The surface covered by the binder ran across several strands, a helix and the adjoining loops of an iron-sulfur cluster assembly accessory protein from Lentisphaerota. It combined exposed leucine, valine and tyrosine side chains with a scattering of arginines. The binder was an 86-residue miniprotein.

The target sequence, possibly a single domain of the protein, was: MTITESARERLQVLLGRAASSSTGFRYRGHVGTCRGSTPLLYPAEKAGEGEKDVVCNGIQFFVPERFRELFDVVTLDFDDAPLFRRGLYLTWPHGTAACGCQCHD

The starting binder was: GPYDLDVDATVDRAVRRVRAAKSQDEIADAAFDILLPFIMRVMEQTGKPFNPGDGDRIIELAILAHNGTEEEFKRRAREFAEDVKQ

This is the structural model for those sequences.
């Protein structure tokens, strides 16, 4: 996963608000749109069964094996613009081909 | 139907799951397993496009469920569900 500076800063804010035992984020998949996918991330203490530890730009992730290929190719970004606040979102190296954009079935 | 878009019922289910949760993972499950399907049902019934910012708000609610009071979580979850519905 490639993480933009704005996304890294957002994740650090979220982790600072999380439980003190939290060391990183569990990646739980995504839900997609034509404008990008929303990552399902949650602060967690450690990798669970069937999960791998992954560090991207100083951020710890806990990634289920079934998501590993996807996780390795996506970019995580953050958009807090007033009109189109997307929050944390994922983009693909080849547009929507790998994300399953809901706008197109 | 009307039950699937019931804000009060959805929030009450989320609060009960959070109250019963024994770990940070179970709190996350409560937030995502209840509130995300509510968003999806609103989209299906109204034809509204998915708002990516709604996913980010579920993450914040899950953190609040862990670090805040039950009353604060309930209030914020209700505000979220009403915003999504309208």

The binder's second helix lay over target Leu40 and Tyr42, while its third ran past target Arg10, Leu14, Arg17 and the loop bearing Ala19. Each variant was made from, and compared with, the best design up to that point, called the parent sequence. All structures and binding effects described here were computed, and only experiments could confirm them.

Predicted binding stayed put with p.Gln24Asn, in the binder's second helix. Gln24 had hydrogen-bonded to target Ser22 and rested against target Tyr42, whereas the shorter asparagine bonded to target Ser21. One amide seemed to serve as well as the other, and the parent sequence was retained.

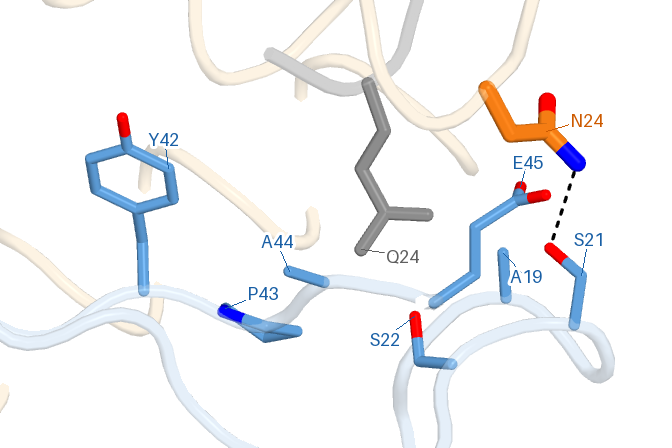
The p.Gln24Asn site near target Ser21, Ser22 and Tyr42, with the old side chain gray, the new one orange and target residues blue. Each close-up shows one of several predicted models, with close polar atoms joined by dashes; the discussion ignores those that don't recur across predictions.

One would have expected the p.Asn67Leu variant to bind more weakly than the parent sequence, and it was set aside. Asn67, in the binder's third helix, had hydrogen-bonded to the backbone of target Arg17. Leucine's side chain cannot do this, a possible cause, although the variant could not be placed reliably on the target.

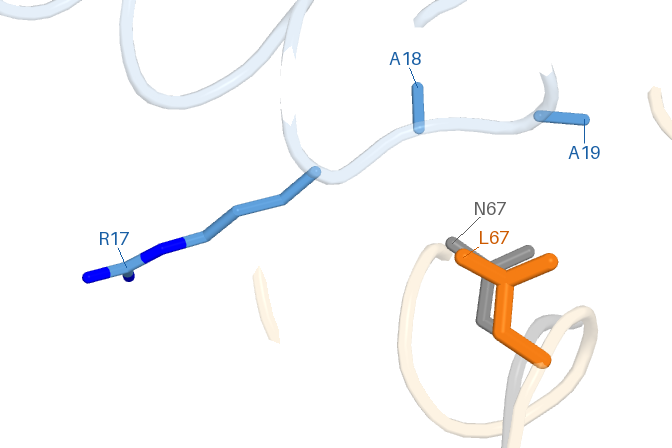
The p.Asn67Leu site with target Arg17, Ala18 and Ala19.

With p.Asn51Asp in place, modelled binding was about the same. Asn51, in the loop before the binder's third helix, had only grazed target Arg85. Aspartate settled against that arginine without forming a salt bridge, despite their opposite charges, and was not adopted.

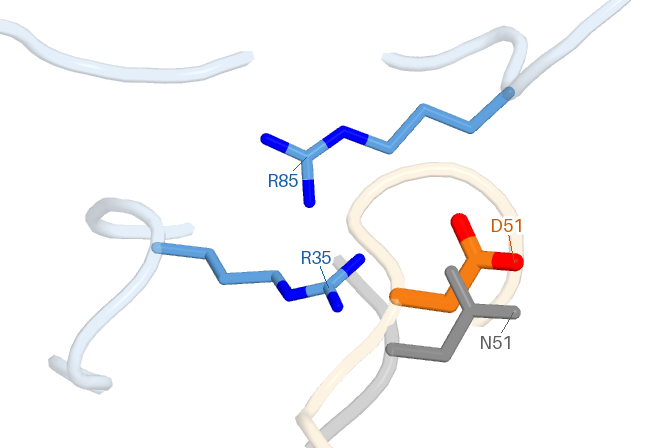
The p.Asn51Asp site with target Arg35 and Arg85.

For the p.Ala28Lys variant, the computed strength of binding shrank sharply. Binder Ala28, in the second helix, had sat against target Tyr42. No dependable arrangement of the complex emerged with lysine, but a long, positive side chain plausibly suited neither the space beside that ring nor the nearby target Arg28. Alanine stayed.

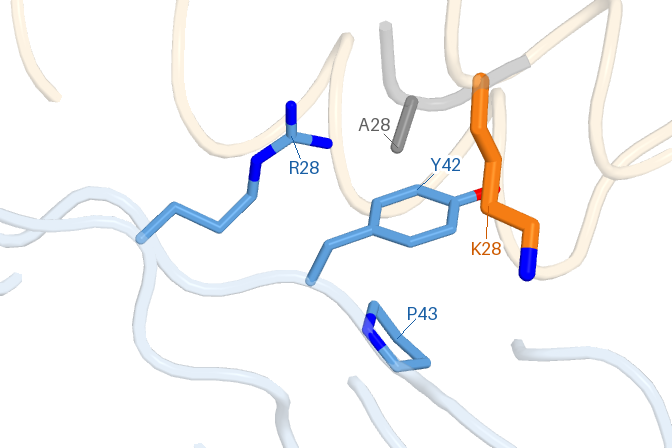
The p.Ala28Lys variant laid onto the earlier design's pose, with target Arg28, Tyr42 and Pro43.

In terms of predicted binding, p.His66Gln made the binder superior to the parent sequence. His66, in the third helix, had simply leaned on target Ala19. Glutamine kept that contact and added a hydrogen bond to the same residue's backbone, suggesting that a flexible amide matched this loop well. Binder Gln24 and Asp25 also gained contacts, including with target Ala19 and Ala44 respectively. This variant became the parent sequence.

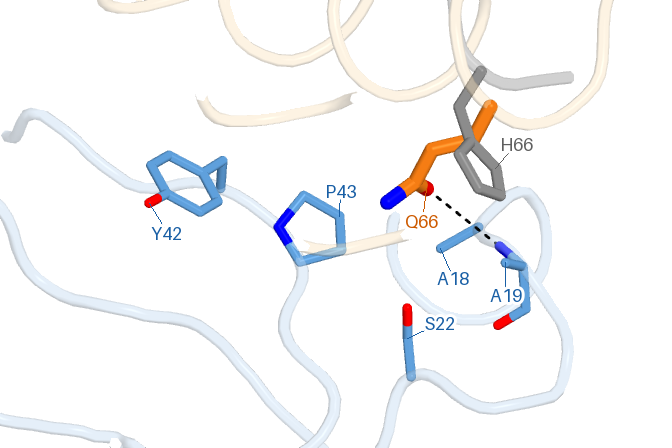
The p.His66Gln site with target Ala18, Ala19 and Ser22.

Predicted binding went down with p.Pro52Val. Pro52, at the start of the binder's third helix, had nestled against target Gly87, whereas valine only brushed target Arg85 and Arg86. Proline often suits the first turn of a helix, and its rigid ring may have held this end close to the target. It was kept.

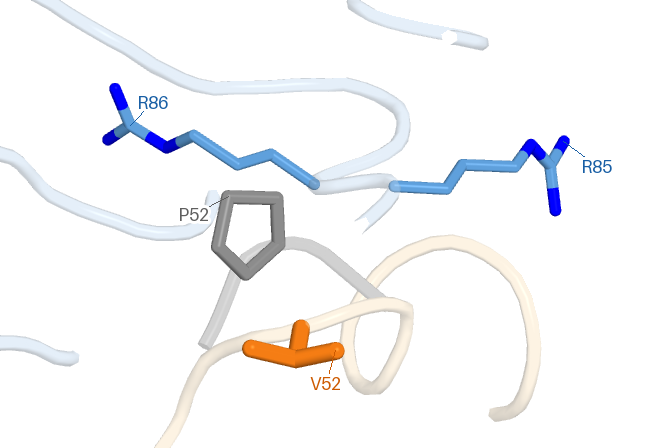
The p.Pro52Val site with target Arg85 and Arg86, the old binder laid onto the new pose.

The p.Gln66Phe variant was expected to bind far more weakly than the parent sequence and was discarded. Phenylalanine replaced the amide that had bonded to the backbone of target Ala19 with a bulky, nonpolar ring. That seemed a poor match for exposed peptide groups, though the binder's position was too uncertain to reveal any new contacts.

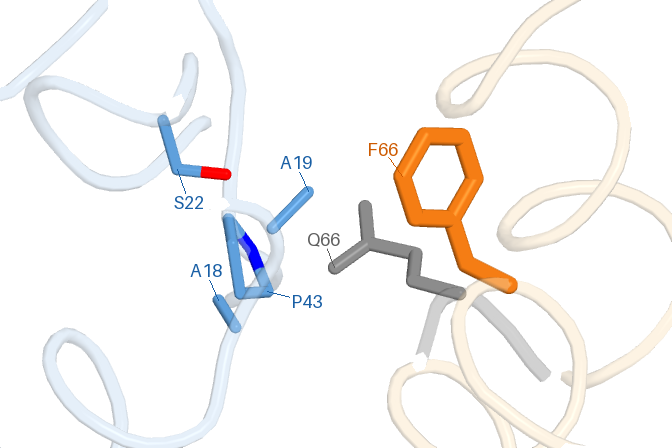
The p.Gln66Phe site with target Ala18, Ala19, Ser22 and Pro43.

With p.Asp29Glu in place, modelled binding was stronger. In the parent sequence, Asp29 of the second helix had formed a salt bridge with target Arg28 and a hydrogen bond with target Tyr42. Glutamate gave up the bridge, kept the hydrogen bond and also lay against the tyrosine. Elsewhere, binder Asn51 met target Arg85, and binder Gln24 lost a bond to target Glu45. Closer packing on the tyrosine may have outweighed the losses, and the mutation was carried forward.

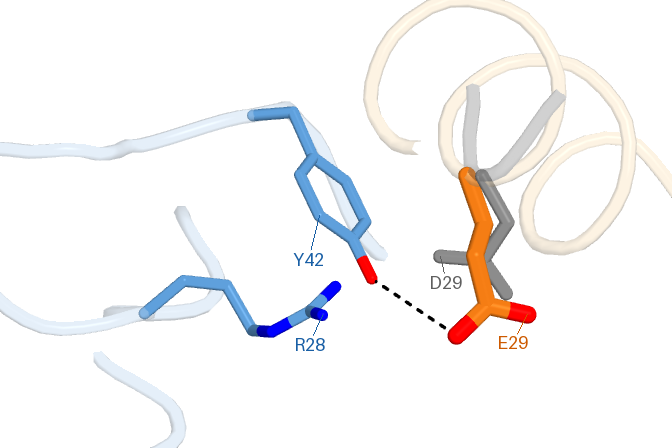
The p.Asp29Glu site with target Arg28 and Tyr42.

For the p.Phe32Ser variant, the estimated strength of binding fell. Phe32, midway along the binder's second helix, had spread its ring across target Arg28, Leu40 and Tyr42. Serine scarcely reached the tyrosine, and binder Asn51 and Ile63 lost contacts too. The small, polar side chain probably left a hydrophobic patch uncovered, so the parent sequence stood.

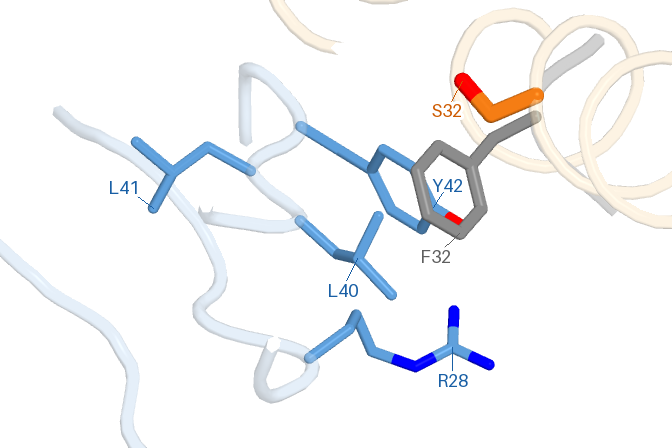
The p.Phe32Ser site with target Arg28, Leu40 and Tyr42.

In terms of predicted binding, p.Gln66Arg left the binder far inferior to the parent sequence and was dropped. Arginine still touched target Ala19, but exchanged the bond to its backbone for one to target Ser21. Binder Gln24 and Asp25 lost contacts with target Ala19, Ala44 and Glu45. The longer, charged side chain may thus have unsettled the neighboring helix as well.

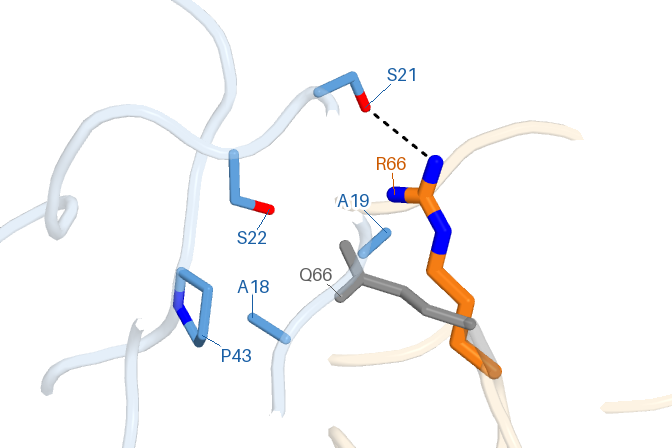
The p.Gln66Arg site with target Ala19, Ser21 and Ser22.

Predicted binding went up with p.Ala62Ser, which entered the parent sequence. Both alanine and serine, in the binder's third helix, lay at the fringe of target Tyr42 and Pro43. Binder Ala28 gained contact with target Pro43 and binder Pro52 with target Arg85, while binder Asn51 lost its hold on target Thr38 and Arg85. These shifts offered no clear explanation for the gain.

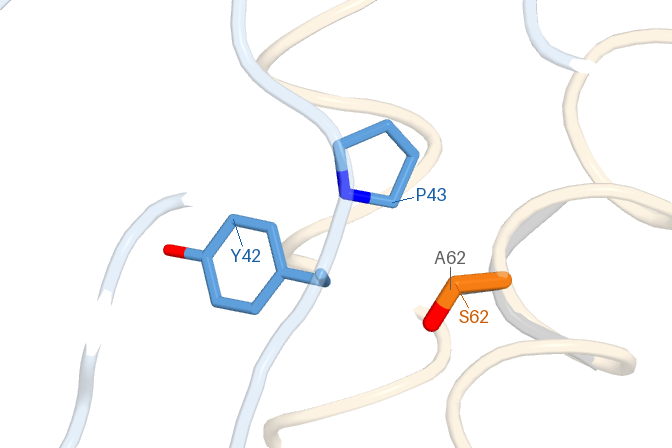
The p.Ala62Ser site with target Tyr42 and Pro43.

One would have expected the p.Phe32Ile variant to bind more weakly, and it was not kept. Isoleucine maintained contact with target Tyr42 but missed target Arg28 and Leu40. Binder Phe50 and Pro52 also lost packing, although binder Asp25 gained a salt bridge with target Arg26. Hydrophobicity alone was apparently insufficient without the breadth of the ring.

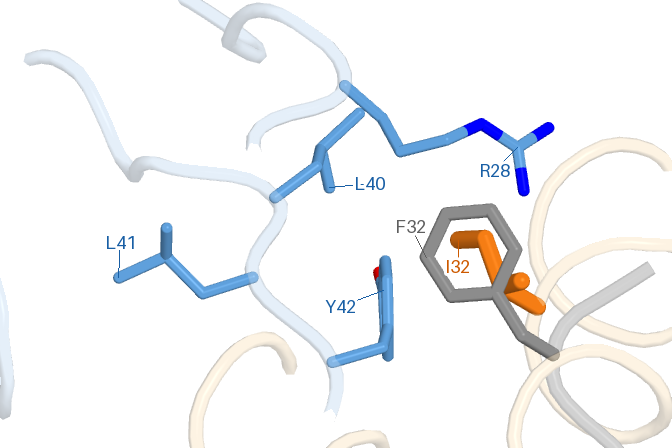
The p.Phe32Ile site with target Arg28, Leu40 and Tyr42.

With p.Phe32Glu in place, modelled binding was much weaker. Glutamate formed a salt bridge with target Arg28 and still touched target Tyr42, but abandoned target Leu40. Binder Glu29 lost its hydrogen bond to the tyrosine, and binder Phe50 and Pro52 lost contacts. An ion pair seemed a poor substitute for nonpolar coverage, and phenylalanine remained.

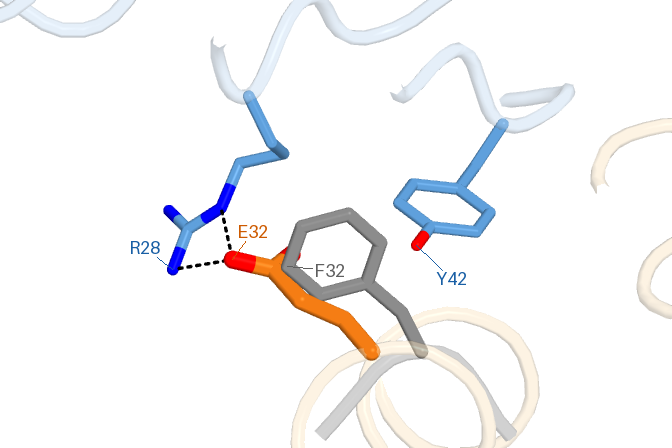
The p.Phe32Glu site with target Arg28 and Tyr42, the old binder laid onto the new pose.

For the p.Asp56Ser variant, the computed strength of binding declined. Asp56, in the binder's third helix, had paired with target Arg10, rested on target Gly87 and hydrogen-bonded to the backbone of target Leu88. Serine preserved only the hydrogen bond, and binder Phe50 and Ile59 slipped away from target Leu40 and Leu14 respectively. The carboxylate's charge and reach probably both mattered, and the mutation was rejected.

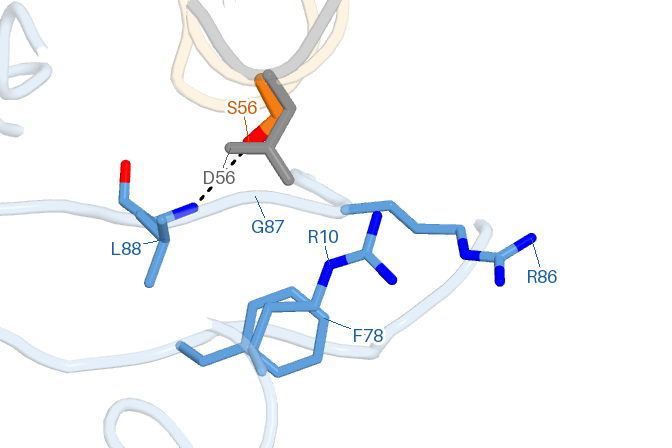
The p.Asp56Ser site with target Arg10, Gly87 and Leu88.

In terms of predicted binding, p.Gly53Gln put the binder on par with the parent sequence. Glycine, near the start of the third helix, had only skimmed target Arg86 and Gly87, and glutamine did no more. The added side chain found no partner and was not taken up.

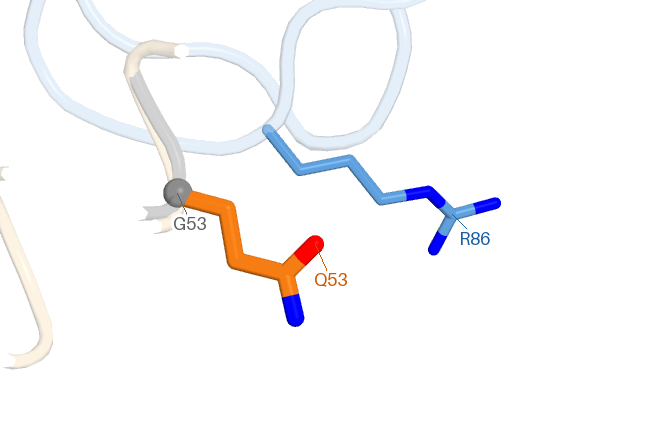
The p.Gly53Gln site with target Arg86.

Predicted binding held steady with p.Glu29Ser, leaving the parent sequence unchanged. Serine lost glutamate's hydrogen bond to target Tyr42 but still lay against that residue. Neither the bond nor the negative charge appeared essential, which fitted the idea that packing on the tyrosine had set glutamate apart from aspartate.

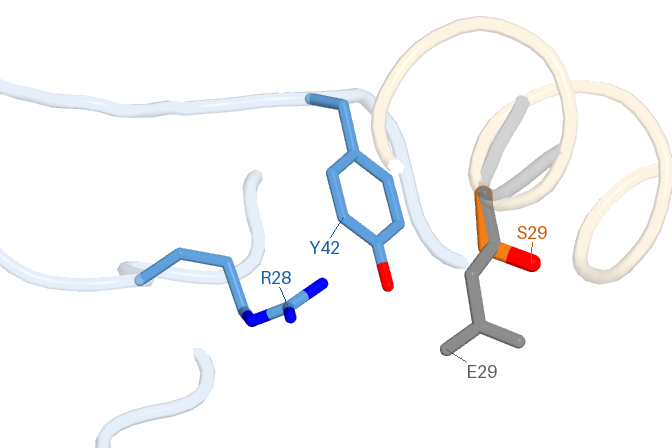
The p.Glu29Ser site with target Arg28 and Tyr42.

The p.Gly53Val variant was expected to bind about as tightly as the parent sequence. Where glycine had been marginally in contact with target Arg86 and Gly87, valine just grazed the arginine. The position seemed as indifferent to a branched, nonpolar side chain as to a polar one, and glycine stayed.

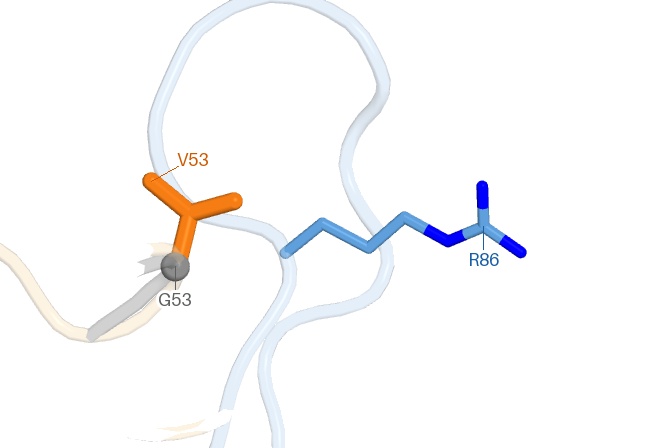
The p.Gly53Val site with target Arg86.

With p.Glu60Val in place, modelled binding was about the same, and the mutation was not carried forward. Glu60, in the binder's third helix, had formed salt bridges with target Arg10 and Arg17. Valine lay only loosely near these and target Leu14, and binder Asp56 lost its contacts with target Gly87 and Leu88. The contacts did not explain this tolerance, although exposed salt bridges often contribute little because water competes for both partners.

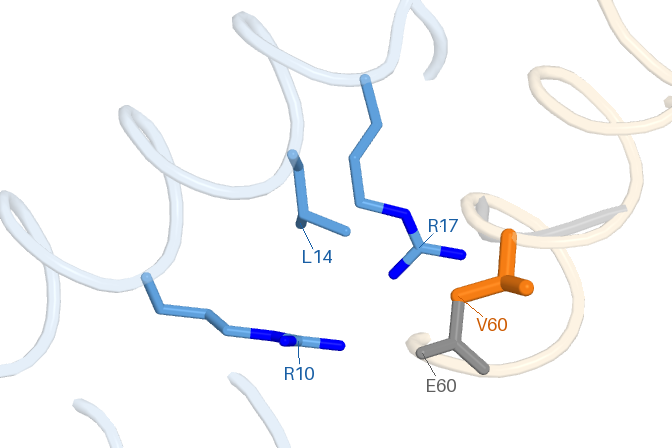
The p.Glu60Val site with target Arg10, Leu14 and Arg17.

The best design overall carried p.Asp29Glu + p.Ala62Ser + p.His66Gln. It was predicted to bind far better than the starting binder, through a confidently modelled interface.

Its sequence was: GPYDLDVDATVDRAVRRVRAAKSQDEIAEAAFDILLPFIMRVMEQTGKPFNPGDGDRIIELSILAQNGTEEEFKRRAREFAEDVKQ

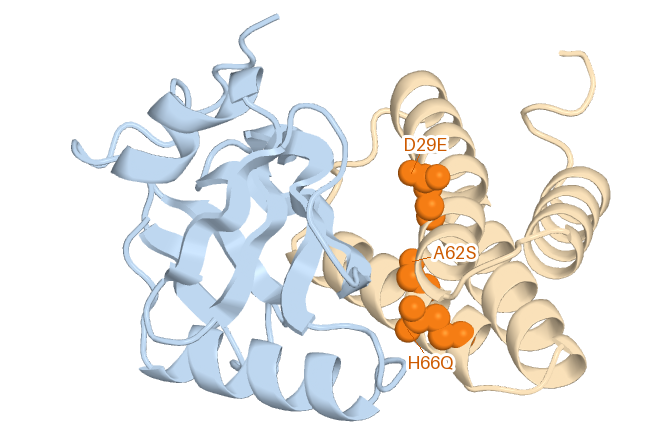
The whole final complex, with the target pale blue, the binder pale orange and the side chains differing from the start as orange spheres.

Taken together, the predictions favored a broad aromatic ring at binder position 32, covering target Arg28, Leu40 and Tyr42, flanked by a small alanine at 28 and by glutamate or serine against the tyrosine at 29. Along the binder's third helix, they favored proline at 52, aspartate at 56 facing target Arg10, serine at 62 for reasons that remained unclear, and amides at 66 and 67 that could bond to the target backbone from Arg17 to Ala19. Binder Phe50, Ile59 and Ile63 supplied further nonpolar packing but were never varied, while positions 24, 51, 53 and 60 tolerated the replacements tried. The predictions weighed most heavily against lysine at binder position 28, glutamate at 32, and phenylalanine or arginine at 66. Despite the target's many arginines, they favored close packing and well-placed backbone hydrogen bonds over simply adding salt bridges.